# Mutations in a minibinder against ribosome-recycling factor

Target, ribosome-recycling factor from Chloroflexota (possibly a single domain of it): MTTEILEDARRRMQGAIDALNRDLAGYRTNRASPALVENIMVDYYGTETPLSQVGSISVGDARMLVIQLWDAAAVQGVERALRDADLGMSPQVDGQTVRLVLPVLTEERRRDLVRQMSRRVEEGKVSARNVRRSAQDSLRTLEKDGEESQDVVRRALTTLQDHTDATVGEMDAASKKKEEEVMEV

Starting binder, 70 residues: GLSIEEQLEAAKKAAFELIKELRELAKKAKAAKEAGDEEGAREYERQKKEVIAEWPRYGQRMTRLEQALQ

Backbone model:
């Protein structure tokens, strides 16, 4: 009984971490990263295809992305999709290579992004704590109803708190790493 | 085992065959759609998507092998 409650809580907390990481990946930085463009949809032989599936995306220097297209037929579709994505960048095409230079974010804009990130991270922590609260209620009900001993429930509550602390710590680590990327000049 | 150069040539050959298959499937899908063959068009589109999904394996391999030859 307690094992099932704890496993469910762990799954839900992992879900909160996964959701946070997906949202954090979307915050723009001064650092060029393939993540900025890899999911842009490109018309490739009449099929909407992620950019990452028609070429390799690498960092050329600090603020430049280099896209090596594997098929010349993809060039025009990629150029059009990149222009339409409104990234604040103009693609420069050279054969099957497409180059993008990122504009520099201002300090004001970077601080604003960090504030948005902090708010999202707190929402993630609230989600993890809500999972803990739900699991705590279930565990205490088992004790109240006599289905588990006081000692078993106390050990389960300790394990639950450890999982919660680890989850919050992981969220803090992800936030710190992304903040450093956003604040990097 | 195969040398880096032989591996690269094999990857290029496989990628070329995928491009040929992709072009043929695109032609068949277009023809089926123009003929009103909705089921046929859907099947060719499905096959086209499968070929596109395999494409990164060969492209990424070619990129890695070319880098190893530098």
């Amino acid at each position: 009984m307690t094992t099932e409650i704890l496993e469910d809580a762990r799954r839900r907390m992992q879900g909160a971490i996964d959701a946070l990481n997906r949202d954090l990946a979307g915050y723009r930085t001064n650092r060029a990263s393939p993540a900025l463009v890899e999911n842009i949809m490109v018309d490739y032989y009449g099929t909407e295809t992620p950019l990452s599936q028609v070429g390799s995306i690498s960092v050329g220097d600090a603020r430049m992305l280099v896209i090596q297209l594997w098929d010349a037929a993809a060039v025009q579709g990629v150029e059009r999709a990149l222009r339409d994505a409104d990234l604040g960048m103009s693609p420069q095409v050279d054969g099957q290579t497409v180059r993008l230079v990122l504009p520099v974010l201002t300090e004001e804009r970077r601080r604003d992004l960090v504030r948005q990130m902090s708010r999202r991270v707190e929402e993630g922590k609230v989600s993890a704590r809500n999972v803990r609260r739900s699991a705590q209620d279930s565990l205490r009900t088992l004790e109240k109803d006599g289905e588990e001993s006081q000692d078993v429930v106390r050990r389960a509550l300790t394990t639950l708190q450890d999982h919660t602390d680890a989850t919050v710590g992981e969220m803090d680590a992800a936030s710190k790493k992304k903040e450093e990327e956003v604040m990097e000049v | 085992g195969l040398s880096i150069e032989e591996q690269l040539e094999a990857a290029k050959k496989a990628a070329f065959e995928l491009i040929k298959e992709l072009r043929e499937l695109a032609k068949k899908a277009k023809a089926a759609k123009e003929a009103g063959d909705e089921e046929g068009a859907r099947e060719y589109e499905r096959q086209k998507k499968e070929v596109i999904a395999e494409w990164p394996r060969y492209g990424q391999r070619m990129t890695r092998l070319e880098q190893a030859l530098q």

The target site comprises Tyr44, Thr47, Thr49, Gly55 and Ser56 in strands, Tyr45, Gly46, Trp70 and Asp71 in loops, and the helical Ser52, Gln53 and Val54. All structures and binding outcomes described here are computed predictions, not measurements. Each variant is made from and compared with the reference, the best design so far. The first reference is the starting binder, which has no reliable placement on the target.

## Ile19→His and Pro56→Gln

Ile19→His in binder helix 1, with Pro56→Gln in helix 2, is predicted to impair binding. Both mutations introduce polar side chains, but neither design docks convincingly, so no contact explains the loss.

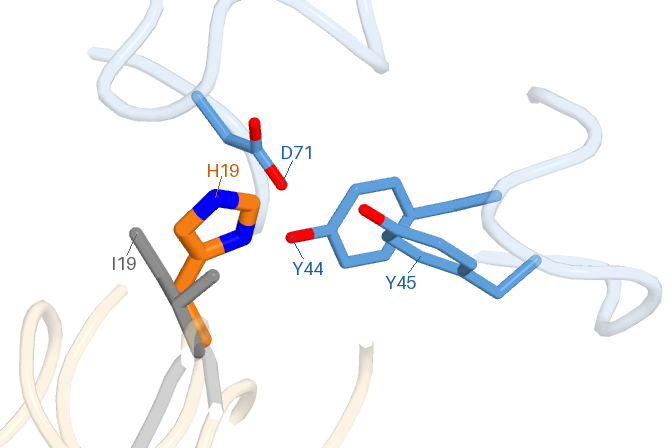
Binder Ile19→His, with the old side chain gray, the new one orange, and target Tyr44, Tyr45 and Asp71 blue. These views use one predicted model apiece and draw its polar contacts as dashes; some don't hold up in repeat predictions, and the text doesn't count them.

## Lys48→Arg

With Lys48→Arg in helix 2, the binder is expected to bind less tightly. The positive charge is preserved, so side-chain size or shape may matter, although the pose remains too uncertain to show how.

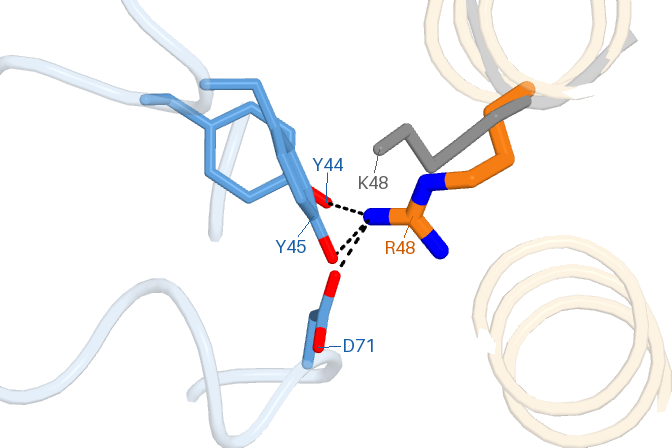
Lys48→Arg with target Tyr44, Tyr45 and Asp71, the old binder overlaid on the new pose.

## Leu22→Phe and Gly59→His

Leu22→Phe in helix 1 and Gly59→His in helix 2 produce looser predicted binding than the reference. Both add bulky rings, and neither can be singled out in this poorly placed variant.

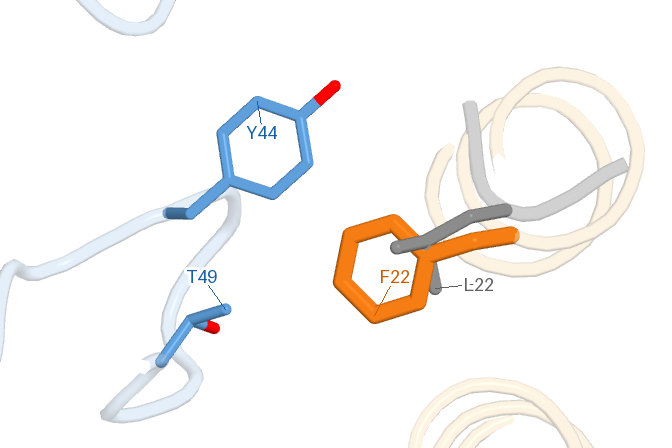
Leu22→Phe with target Tyr44 and Thr49, the old binder overlaid on the new pose.

## Leu22→Phe

Leu22→Phe alone is predicted to impair binding. The phenylalanine is therefore unfavorable even without the histidine. Binder position 22 may suit an aliphatic side chain better than a ring, but there is no dependable interface to inspect.

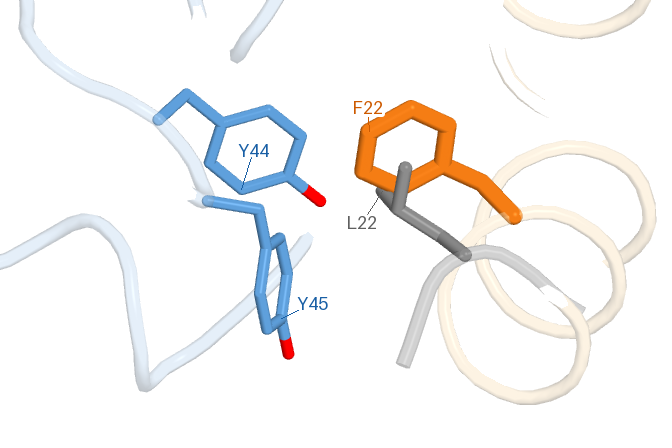
Binder Leu22→Phe with target Tyr44 and Tyr45.

## Arg23→Ile and Ala26→Ile

With Arg23→Ile and Ala26→Ile, the modelled binder appears to bind less tightly. The mutations add hydrophobic bulk on neighboring turns of helix 1 without settling the binder onto the target.

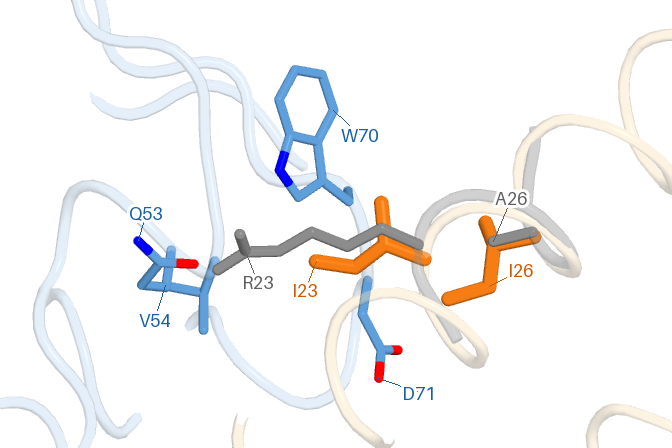
Arg23→Ile and Ala26→Ile with target Gln53, Val54, Trp70 and Asp71, the old binder overlaid on the new pose.

## Ile19→Tyr and Ile52→Ser

Compared with the reference, Ile19→Tyr and Ile52→Ser give looser computed binding. Each helix trades an isoleucine for a hydroxyl-bearing residue. Docking stays uncertain, leaving the cause open.

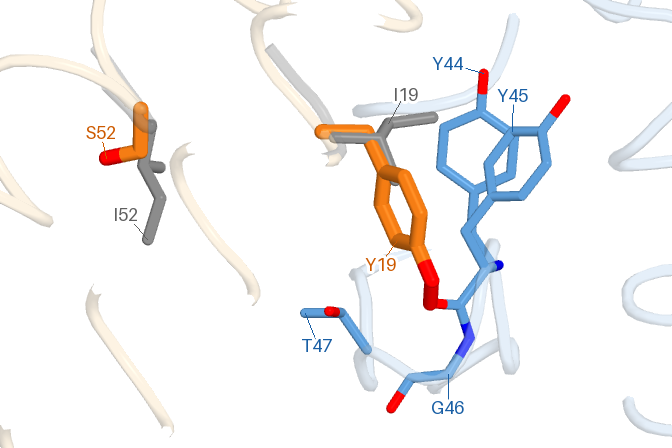
Ile19→Tyr and Ile52→Ser with target Tyr44, Tyr45, Gly46 and Thr47, the old binder overlaid on the new pose.

## Leu22→Phe and Arg23→Glu

Leu22→Phe with Arg23→Glu is predicted to weaken binding. Reversing the adjacent charge on helix 1 neither rescues the phenylalanine nor yields a trustworthy pose.

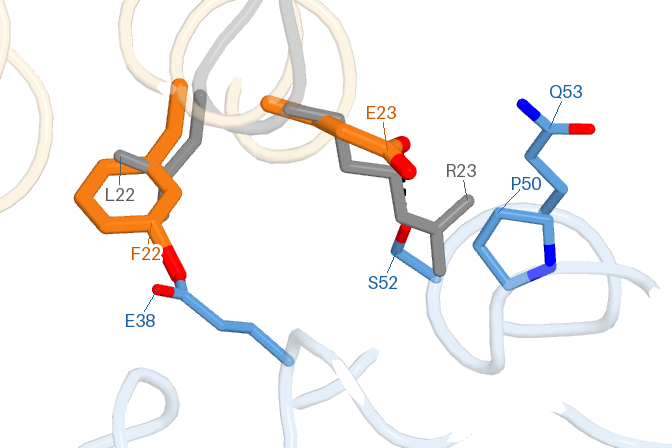
Leu22→Phe and Arg23→Glu with target Glu38, Pro50, Ser52 and Gln53, the old binder overlaid on the new pose.

## Leu22→Lys and Arg23→Ile

With Leu22→Lys and Arg23→Ile, the binder is expected to hold the target less tightly. The pair reverses the order of a hydrophobic and a positive residue in helix 1, again without interpretable contacts. The starting binder remains the reference.

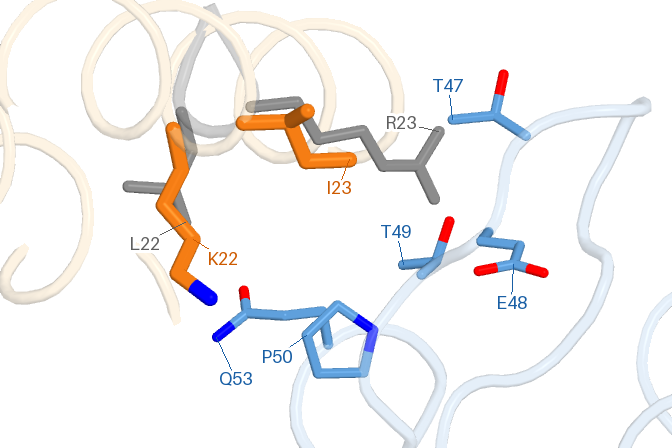
Leu22→Lys and Arg23→Ile with target Thr47, Glu48, Thr49, Pro50 and Gln53, the old binder overlaid on the new pose.

## Ala10→Glu and Trp55→Phe

Ala10→Glu in helix 1 and Trp55→Phe in helix 2 produce tighter predicted binding than the reference. The binder now adopts a defined pose, with its Phe55 against target Tyr44 and Trp70 and its Glu10 making no consistent target contact. The smaller ring plausibly fits these aromatic residues better than tryptophan, although the two mutations are not tested separately. Both are carried forward.

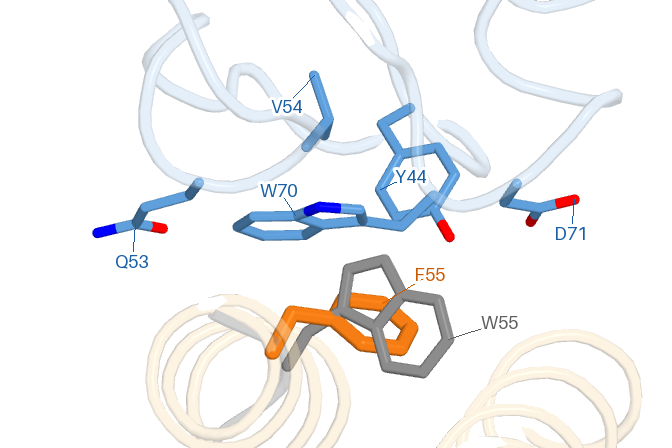
Binder Trp55→Phe with target Tyr44, Gln53, Val54, Trp70 and Asp71.

## Ala15→Val

Ala15→Val in helix 1 is predicted to improve binding greatly. Alanine has no stable contact with the target, and valine only grazes target Trp70, which hardly explains so large a gain. The extra methyl groups may instead firm up the binder's own packing beside the interface. This variant becomes the reference.

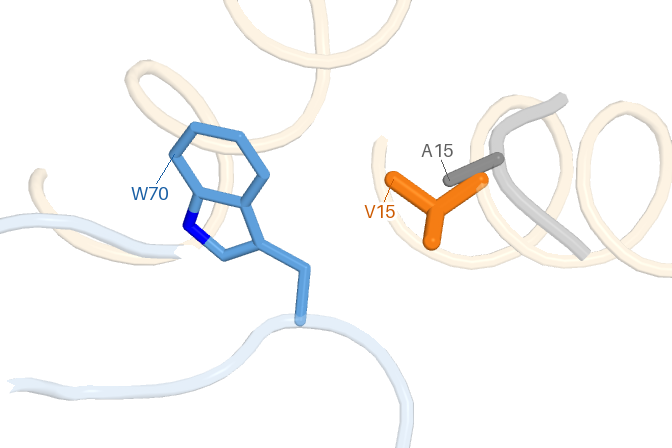
Binder Ala15→Val with target Trp70.

## Phe55→Val

With Phe55→Val in helix 2, the modelled binder appears to bind about as tightly. Valine still rests against target Trp70 but no longer reaches Tyr44. Binder Glu45 and Thr63 lose their respective hydrogen bonds to target Thr47 and Ser56, and binder Ile52 leaves target Gln53. These losses do not account for the even outcome, which suggests that a smaller hydrophobic residue can suffice here. The reference keeps Phe55.

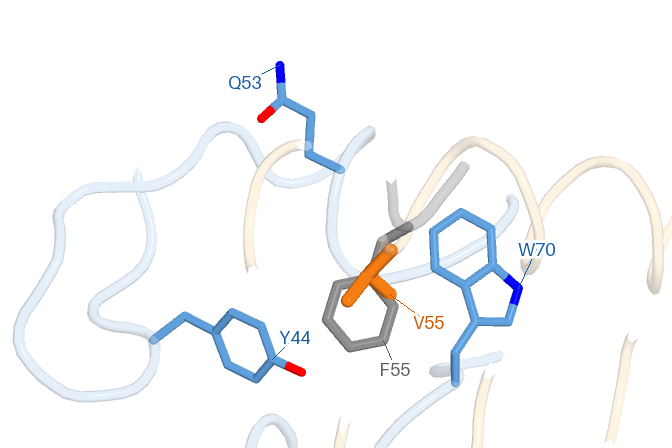
Binder Phe55→Val with target Tyr44, Gln53 and Trp70.

## Gly59→Gln and Gln67→Met

Gly59→Gln and Gln67→Met, both in helix 2, produce far looser computed binding than the reference. Binder Gly59 forms a backbone hydrogen bond to target Trp70, whereas glutamine instead packs against target Ser56 and Trp70. Binder Pro56 and Gln60 lose their contacts with that tryptophan, and binder Lys48 loses its hydrogen bond to target Thr47. At binder position 67, methionine gives up only a marginal contact with target Gln68.

A likely reading is that glycine leaves room for the tryptophan to lie close to the helix and glutamine crowds it, although the methionine may also contribute. Neither mutation is kept.

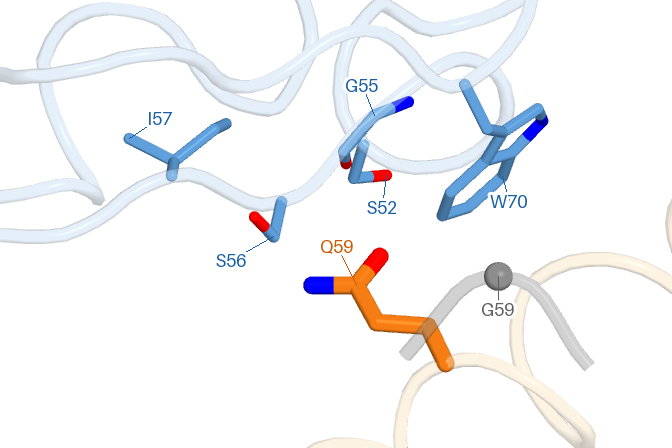
Binder Gly59→Gln with target Ser52, Gly55, Ser56, Ile57 and Trp70.

## Glu45→Asp

Glu45→Asp in helix 2 is predicted to make little difference to binding. The shorter acid loses glutamate's hydrogen bond to target Thr47, and binder Lys48 loses its bond to the same residue. Binder Ile52 gains contact with target Thr49. Either that packing compensates or the bonds contribute little. The reference is unchanged.

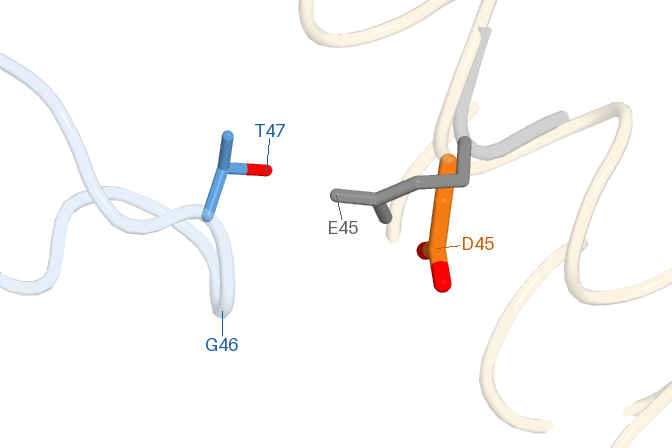
Binder Glu45→Asp with target Gly46 and Thr47.

## Ile52→Thr

With Ile52→Thr in helix 2, the binder is expected to bind less tightly. Isoleucine spans target Tyr44, Thr47 and Gln53, while threonine reaches only Tyr44. Both side chains are β-branched, so the cost probably comes from threonine's smaller size and polar hydroxyl. This agrees with the earlier variant containing Ile52→Ser, and isoleucine stays.

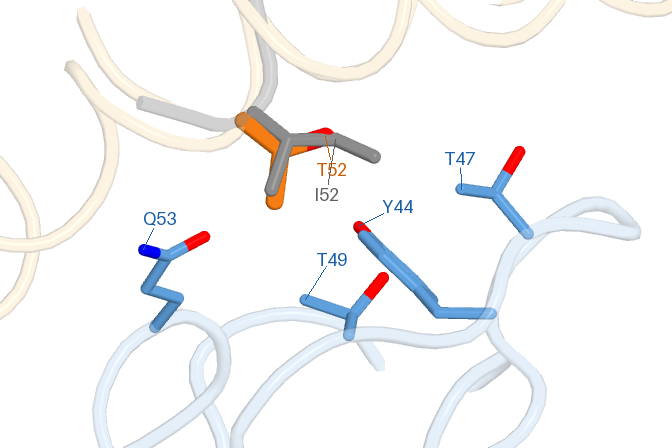
Binder Ile52→Thr with target Tyr44, Thr47, Thr49 and Gln53.

## Glu45→Ala

Compared with the reference, Glu45→Ala gives roughly equivalent predicted binding. Target Thr47 again loses its hydrogen bonds from binder positions 45 and 48, this time with no new packing elsewhere. These bonds therefore seem dispensable, perhaps because water can replace them. The reference retains Glu45.

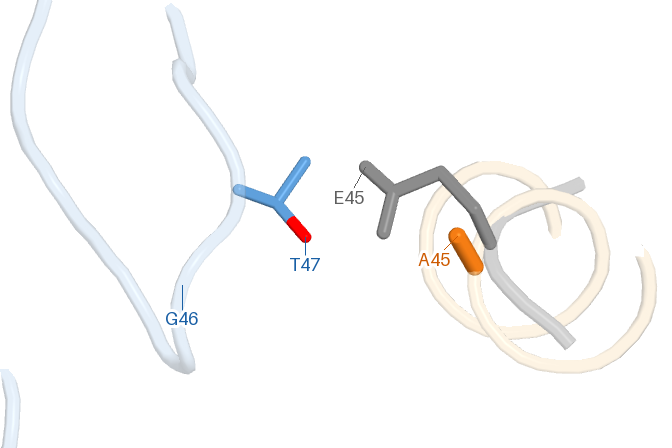
Binder Glu45→Ala with target Gly46 and Thr47.

## Pro56→Ala

Pro56→Ala in helix 2 is predicted to improve binding. Proline contacts target Gln53 and Trp70, and alanine retains only Gln53. Binder Phe55 gains contact with target Asp71, while binder Ile52 leaves target Gln53 and binder Thr63 loses its hydrogen bond to target Ser56.

The contacts alone do not explain the gain. Proline lacks the backbone amide hydrogen that a regular helix uses, so alanine may let helix 2 seat more comfortably. Pro56→Gln also removes proline, but its unfavorable result comes alongside Ile19→His in a poorly docked design. The alanine is carried forward.

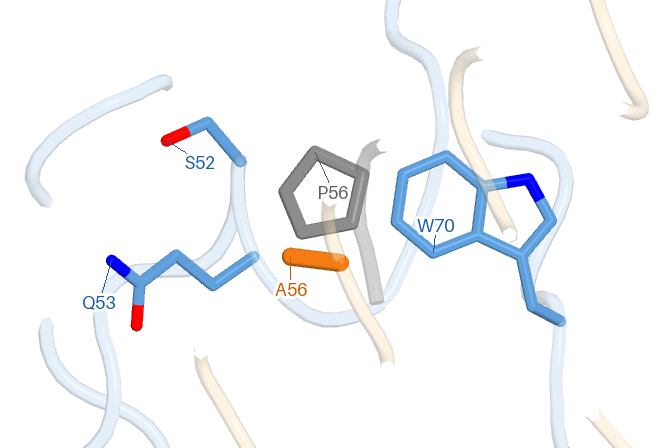
Binder Pro56→Ala with target Ser52, Gln53 and Trp70.

## Gln60→Ser

With Gln60→Ser in helix 2, the modelled binder appears to bind about as tightly as the reference. Both residues lie against target Trp70, suggesting that this contact does not need a long side chain. The reference keeps Gln60.

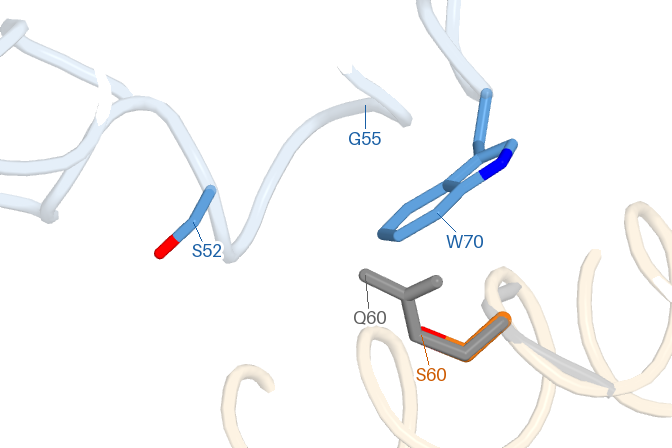
Binder Gln60→Ser with target Ser52, Gly55 and Trp70.

## Ala10→Glu, Ala15→Val, Trp55→Phe and Pro56→Ala together

The best design carries these four mutations. It has a confidently modelled interface and far tighter predicted binding than the starting binder.

Final binder: GLSIEEQLEEAKKAVFELIKELRELAKKAKAAKEAGDEEGAREYERQKKEVIAEFARYGQRMTRLEQALQ

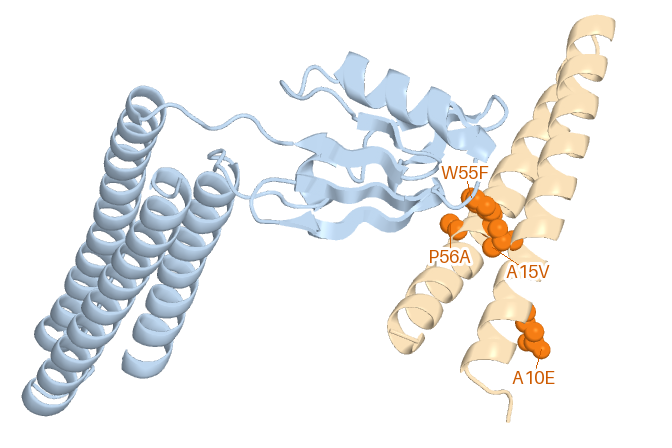
The final complex, with the target pale blue, the binder pale orange and the side chains that differ from the start as orange spheres.

## What the target wants from a binder

The predictions favor a binder that covers target Tyr44, Tyr45 and Trp70. On helix 2, they favor hydrophobic Ile52 against target Tyr44 and Thr47, phenylalanine or valine at position 55, and alanine over proline at 56. Binder Gly59 and Thr63 hydrogen-bond to target Trp70, which also meets binder Phe55, Gln60 and Met62. Binder Lys48 bonds to target Thr47 and the backbone of Tyr45, while binder positions 45 and 60 tolerate smaller residues.

On helix 1, valine is strongly favored over alanine at position 15. Binder Ile19 meets target Asp71, and binder Leu22, Arg23 and Ala26 gather around target Tyr45, with the arginine adding a hydrogen bond.

The predictions disfavor phenylalanine at binder position 22, arginine at 48 and a small polar residue at 52. Enlarging binder Gly59 or replacing Ile19, Arg23 or Ala26 also looks risky, although that evidence comes only from paired mutations.